Engineer: The target is a DUF1642 domain-containing protein: MKNIEYEIAELELKKFFSLVDNDQMYYMPRCVVDKVWHEKLENEEEYKEFCRKYSEAYIQHKENKGEGILPWVPKYENKFGKLSPAWFTNEEGNVNTEIYDKYIKEGDIRVEWDCAPISTTD

The starting binder is: QEETYAEIVEEVTQEFKDKTPEEAKKLADEAIEEVKEENDDPEDVKNFADWLRILLRAHMKARQ

Predicted complex (target, then binder):
């Protein structure tokens, strides 16, 4: 992953973790932010520290496949403003500019989400 | 403590909302030139520029 792409995706992951609570579903779309989440899961000690710094609780990584509008985006926008293009960038680093532009103009997005694989043990 | 490229992108983008399209483009170009002066890796500079250009284009579309 390129240095700037990683920095941007990591910043977005920090923001996402700061929003997570028990009041709604925090689906993670298939994007470069999720890629960074998977990479952080590879080192349990670092992942625990990341959760301690940026979220209220330890964030479990669960598979949840679906498609639709992300219900947490209004909370994100209230605190941070519009979503970064990182949320619309696939794991190969290609930005889906059509969907991003629709999000900016209309405010709603339809995305696909996967959680990370169920097993993170090696 | 040290400001990351991601944080710089966000700061520049926040300034866009008070700018005309031409002013926002000038701001983005100036930020890209500053990063070029500080970073010897042309791939990092290109990625920074690409992110700003995506955000600049979105700003222009939102004003239509």
């Amino acid at each position: 992953m390129k240095n700037i792409e990683y920095e941007i995706a990591e910043l977005e992951l920090k923001k996402f973790f700061s929003l997570v609570d028990n009041d709604q579903m925090y689906y993670m779309p298939r994007c470069v932010v999720d890629k960074v989440w998977h990479e952080k899961l590879e080192n349990e000690e670092e992942y625990k520290e990341f959760c301690r710094k940026y979220s209220e609780a330890y964030i479990q990584h669960k598979e949840n496949k679906g498609e639709g509008i992300l219900p947490w985006v209004p909370k994100y926008e209230n605190k941070f403003g519009k979503l970064s293009p990182a949320w619309f960038t696939n794991e190969e680093g290609n930005v889906n500019t059509e969907i991003y532009d629709k999000y900016i103009k209309e405010g709603d997005i339809r995305v696909e989400w996967d959680c990370a694989p169920i097993s993170t043990t090696d | 403590q040290e400001e990351t490229y991601a944080e710089i992108v966000e700061e520049v983008t926040q300034e866009f909302k008070d700018k005309t399209p031409e002013e926002a483009k000038k701001l983005a170009d100036e930020a890209i030139e500053e990063v070029k002066e500080e970073n010897d890796d042309p791939e990092d500079v290109k990625n920074f520029a690409d992110w700003l250009r995506i955000l600049l284009r979105a700003h222009m579309k939102a004003r239509q």

Analyst: Every structure and binding outcome here comes from computation rather than experiment.

Engineer: Rank the binder mutant N47T with W51L against the starting design. Which is predicted to bind more strongly?

Analyst: The starting design, by far. In binder helix 3, N47 touches target K2 and I4, while W51 lies against target I8, P85 and A86. The mutant has no reliable placement. Leucine may cover too little of that nonpolar patch, but the two changes cannot be separated.

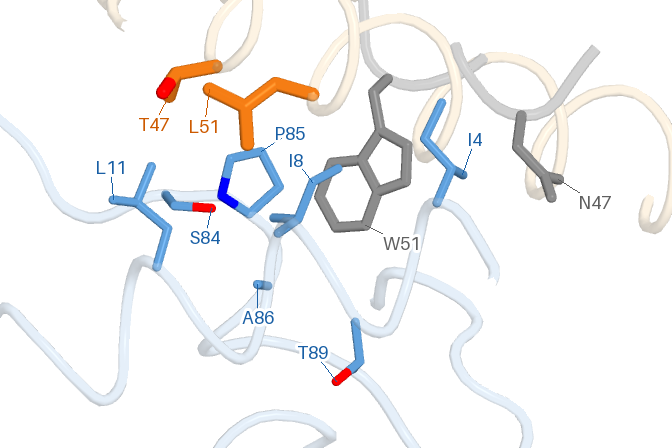
W51L and N47T near target I4, I8, P85 and A86, with old side chains gray, new ones orange and target residues blue. Dashes in these pictures mark polar contacts in a single prediction; the description keeps to bonds found in a majority of the models.

Engineer: Does D44L with W51Y increase predicted binding, decrease it or leave it unchanged?

Analyst: It decreases it. Binder D44 only grazes target N3 and I4, so the smaller ring at 51 is the likelier cause, though the mutant's position is too uncertain to tell.

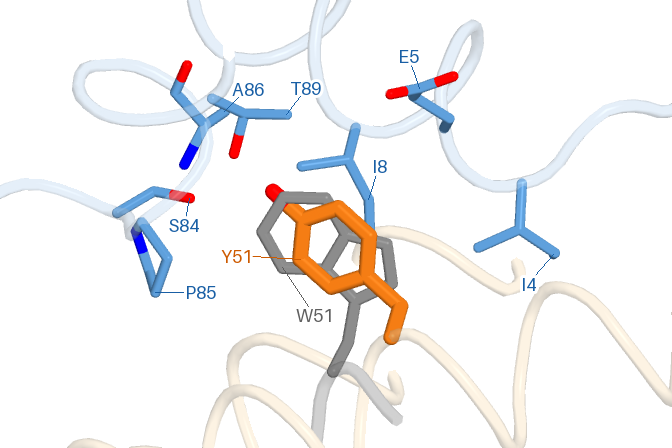
W51Y beside target I8, P85 and A86.

Engineer: Suppose F48I and I54Q are present. Is the binder expected to be poorer?

Analyst: Yes, much poorer. In helix 3, F48 rests against target I4, and I54 against target P85, V95 and Y100. No dependable complex emerges. Losing an aromatic ring or putting an amide among nonpolar groups could each hurt.

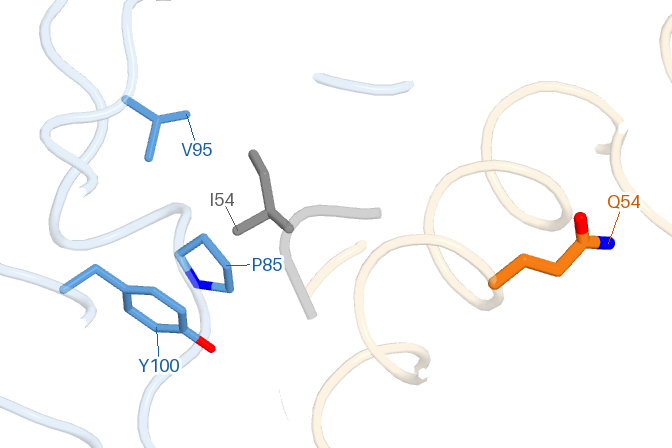
I54Q, laid onto the earlier design's pose, near target P85, V95 and Y100.

Engineer: Is E10L with E43L a predicted improvement or regression?

Analyst: A regression. Binder E10, in helix 1, forms a salt bridge with target K15, and E43, in helix 3, forms one with target K2. Leucine can make neither, which may explain why this mutant finds no convincing fit.

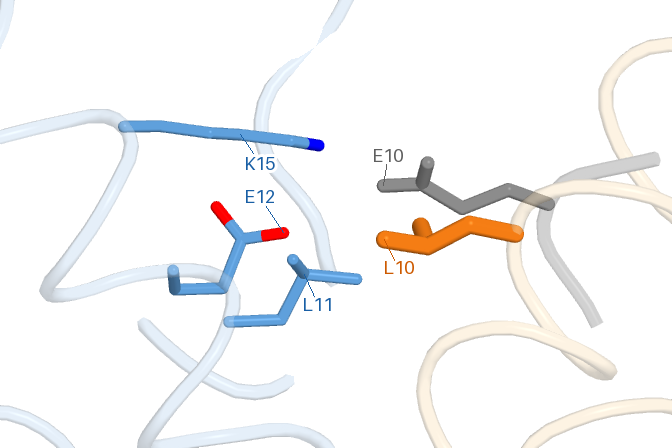
E10L near target L11, E12 and K15.

Engineer: How does Y5L rank against the starting design?

Analyst: It appears far stronger and becomes the current lead. In helix 1, Y5 touches target I4 and E7, with a backbone hydrogen bond to E7. Leucine keeps only I4, but binder W51 gains target I4 and V95, and binder I54 gains T97. The smaller side chain may let helix 3 settle more closely.

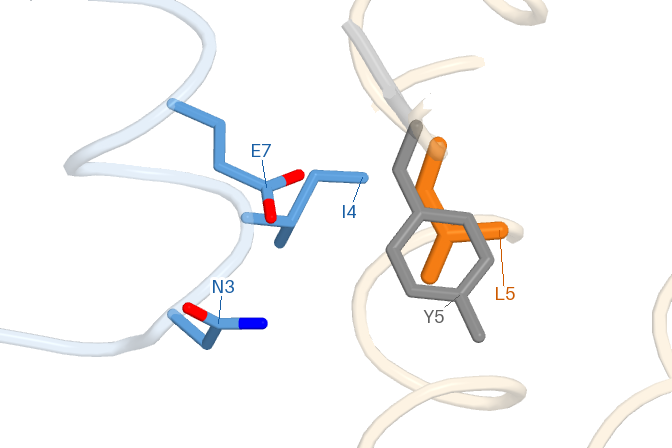
Y5L beside target N3, I4 and E7.

Engineer: Classify the effect of A58I on predicted binding.

Analyst: Sharply decreased. Binder A58 nestles against target Y100, D101 and I104. The mutant cannot be placed with confidence, which suggests too little room for a branched side chain.

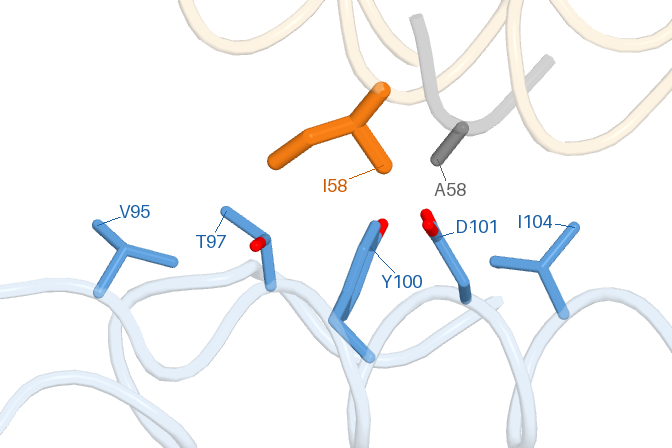
A58I facing target Y100, D101 and I104.

Engineer: With V12T and L55S, would the modelled binder be poorer?

Analyst: No, better, and both changes enter the current lead. Binder position 12 has no lasting target contact either way. L55 lies against target P85 and Y100, whereas serine hydrogen-bonds to Y100. Binder Q14 also gains contact with target G81 and hydrogen bonds to the F80 and K82 backbone, while the contacts gained with Y5L disappear. The new polar bonds may outweigh that loss, though neither change earns the credit alone.

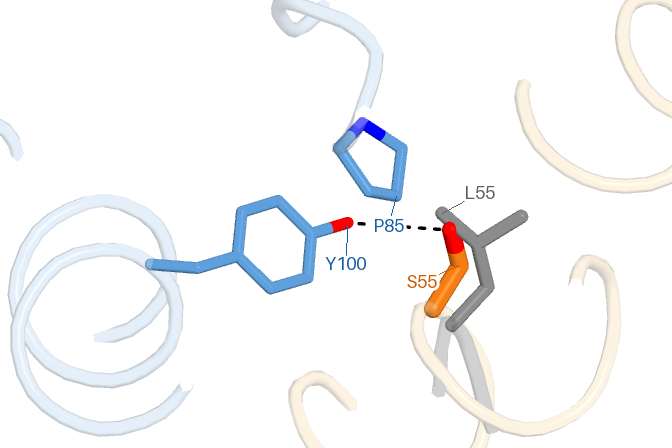
L55S beside target P85 and Y100.

Engineer: Is K17P an improvement or a regression in the predictions?

Analyst: A large regression, with no trustworthy placement. Binder K17 has no persistent target contact, so lost contacts don't explain it. Proline lacks a backbone amide hydrogen and may distort helix 1.

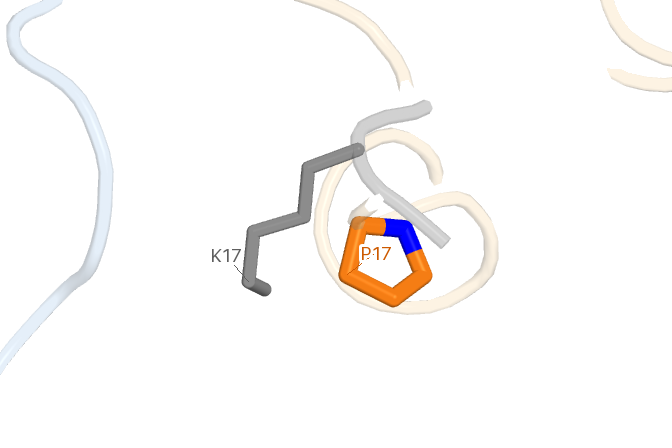
K17P, laid onto the earlier design's pose, with no target residue close enough to draw.

Engineer: Rank E10T with R57H against the current lead.

Analyst: The lead is predicted to bind far more strongly. T10 touches target L11 and escapes the like charge of E12, but gives up the K15 salt bridge. H57, in helix 3, only brushes target D101, which arginine pairs with. Binder S55 gains packing with Y100, while Q14 loses G81 and I54 loses P85. Breaking both salt bridges is a plausible cause.

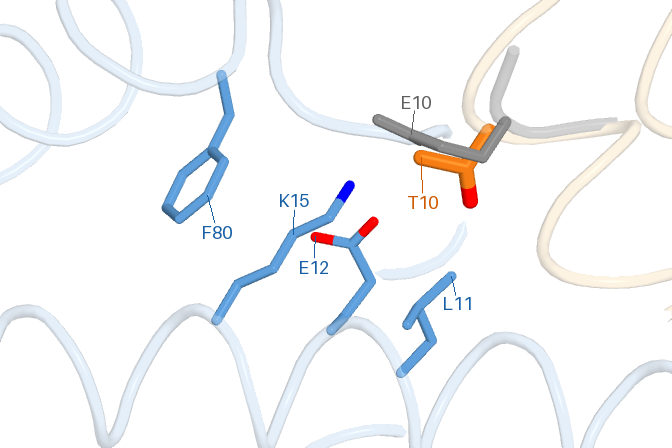
E10T near target L11, E12 and K15.

Engineer: What does W51Y alone do to computed binding?

Analyst: It lowers it greatly. In the current lead, W51 spans target E5, I8, P85, A86 and T89. Tyrosine keeps the middle three and hydrogen-bonds to T89, but loses E5, while binder I54 picks up T97. Tryptophan's broad double ring seems to be worth more than the added bond.

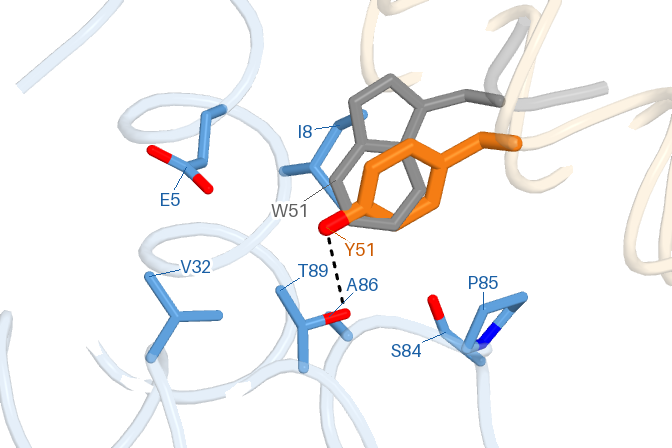
W51Y among target E5, I8, P85, A86 and T89.

Engineer: Suppose Q14N accompanies W51Y. Is the binder expected to be poorer than the current lead?

Analyst: Yes, much poorer. Y51 makes the same contacts as before. Asparagine, one carbon shorter than glutamine, loses the backbone hydrogen bonds and only skims target F80, G81 and K82. Since W51Y already does badly alone, the cost of Q14N is unclear.

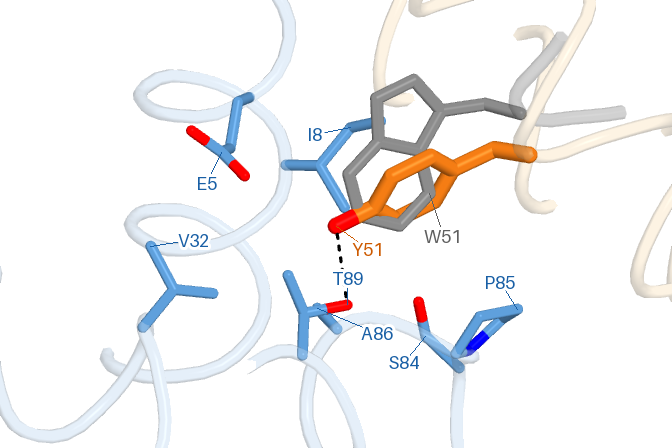
W51Y, in the mutant with Q14N, near target I8, P85, A86 and T89.

Engineer: Is L5Y with A58L a predicted step forward or back?

Analyst: A long step back, with no well-defined complex. L5Y undoes the favorable leucine against target I4, and A58L again puts bulk against target Y100, D101 and I104. Both may contribute.

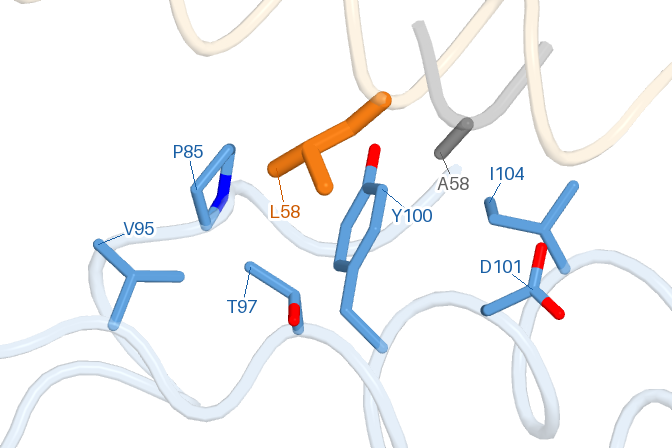
A58L facing target Y100, D101 and I104.

Engineer: Which is modelled as stronger, Q14I with W51I or the current lead?

Analyst: The lead, by a wide margin. Binder I14 cannot form glutamine's side-chain hydrogen bonds and hardly reaches target F80. Binder I51 keeps only target I8, leaving the P85 and A86 patch. Both sites lose their hold, so their shares are uncertain.

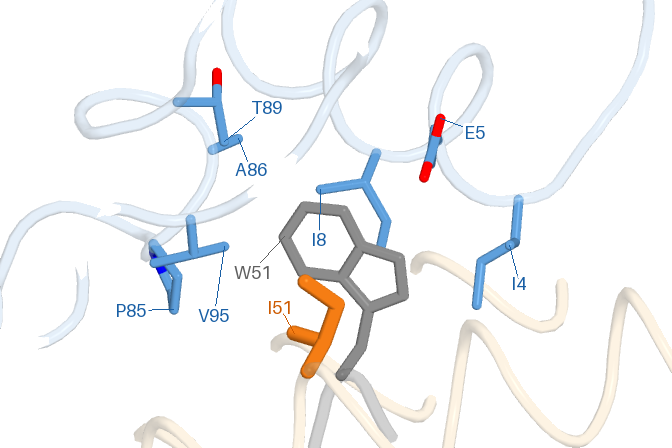
W51I near target I8, P85, A86 and T89.

Engineer: Classify the effect of E10D with E15A.

Analyst: Predicted binding increases, and this mutant becomes the current lead. D10 keeps the salt bridge to target K15 and adds contact with L11, though it remains near E12. Binder position 15 stays clear of the target, and Q14 loses its bond to F80. The shorter acid may fit better, but E15A could also contribute.

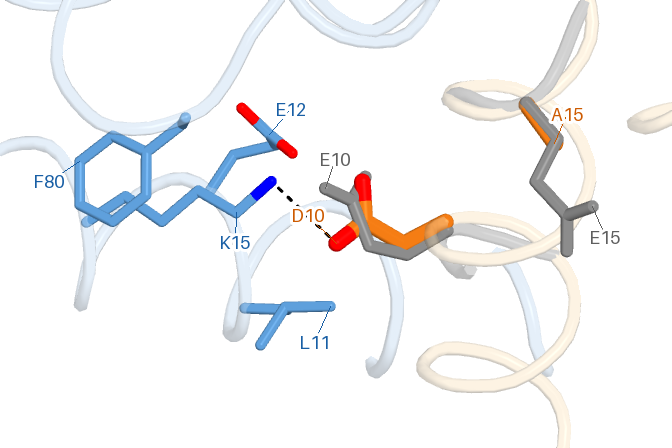
E10D and E15A, with target L11, E12, K15 and F80.

Engineer: Would L5M with V9I make a poorer binder?

Analyst: No, it is predicted to be about as good, so the lead stays. M5 touches target I4 as leucine does, and I9 adds I4 to valine's contact with I8. This helix 1 surface seems to tolerate similar nonpolar side chains.

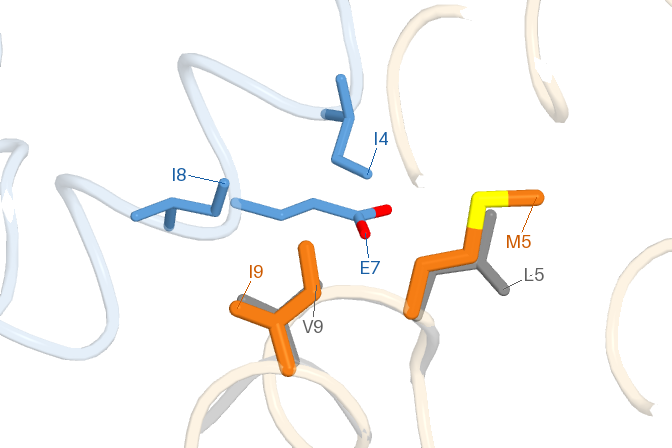
L5M and V9I beside target I4, E7 and I8.

Engineer: Is T13I with E34R a computed improvement or regression?

Analyst: A regression. In helix 1, I13 reaches target P85, which threonine does not, and binder S55 gains packing with Y100. Position 34, in helix 2, stays away from the target. These contacts don't explain the decline.

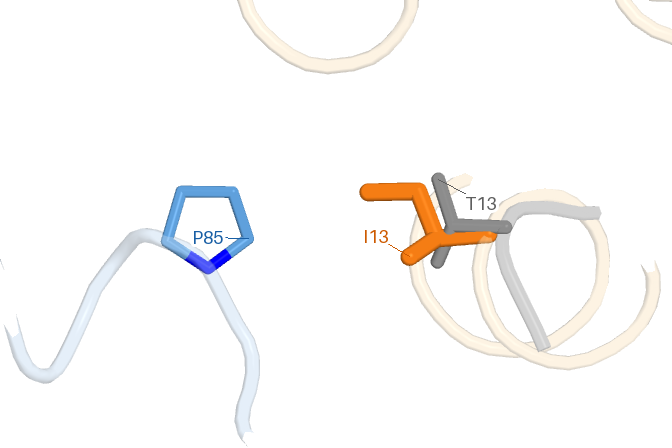
T13I beside target P85.

Engineer: Which design is best overall?

Analyst: The one carrying Y5L, E10D, V12T, E15A and L55S. It has a confidently modelled interface and is predicted to bind far better than the start: QEETLAEIVDETTQAFKDKTPEEAKKLADEAIEEVKEENDDPEDVKNFADWLRISLRAHMKARQ

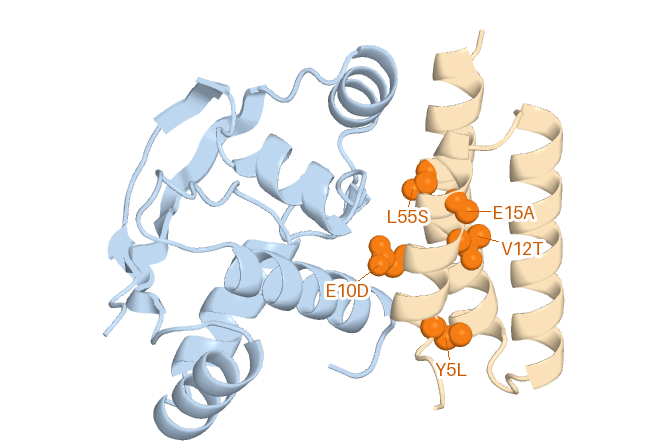
The whole final complex, with the target pale blue, the binder pale orange and side chains that differ from the start as orange spheres.

Engineer: What does this target want from a binder?

Analyst: The predictions favor a nonpolar core from helices 1 and 3: tryptophan at 51 across target I8, P85 and A86, an aliphatic residue at 5 against I4, and alanine at 58 against Y100 and I104. F48 and I54 extend that core, though neither is changed alone.

Around it, the favored designs have an acid at 10 for target K15, R57 and K61 for D101, glutamine at 14 for the K82 backbone, and serine at 55 for Y100. Support for these comes from combined changes or contacts alone. The predictions argue against shrinking W51, enlarging A58, tyrosine at 5, proline at 17 and, less certainly, giving up the salt bridges.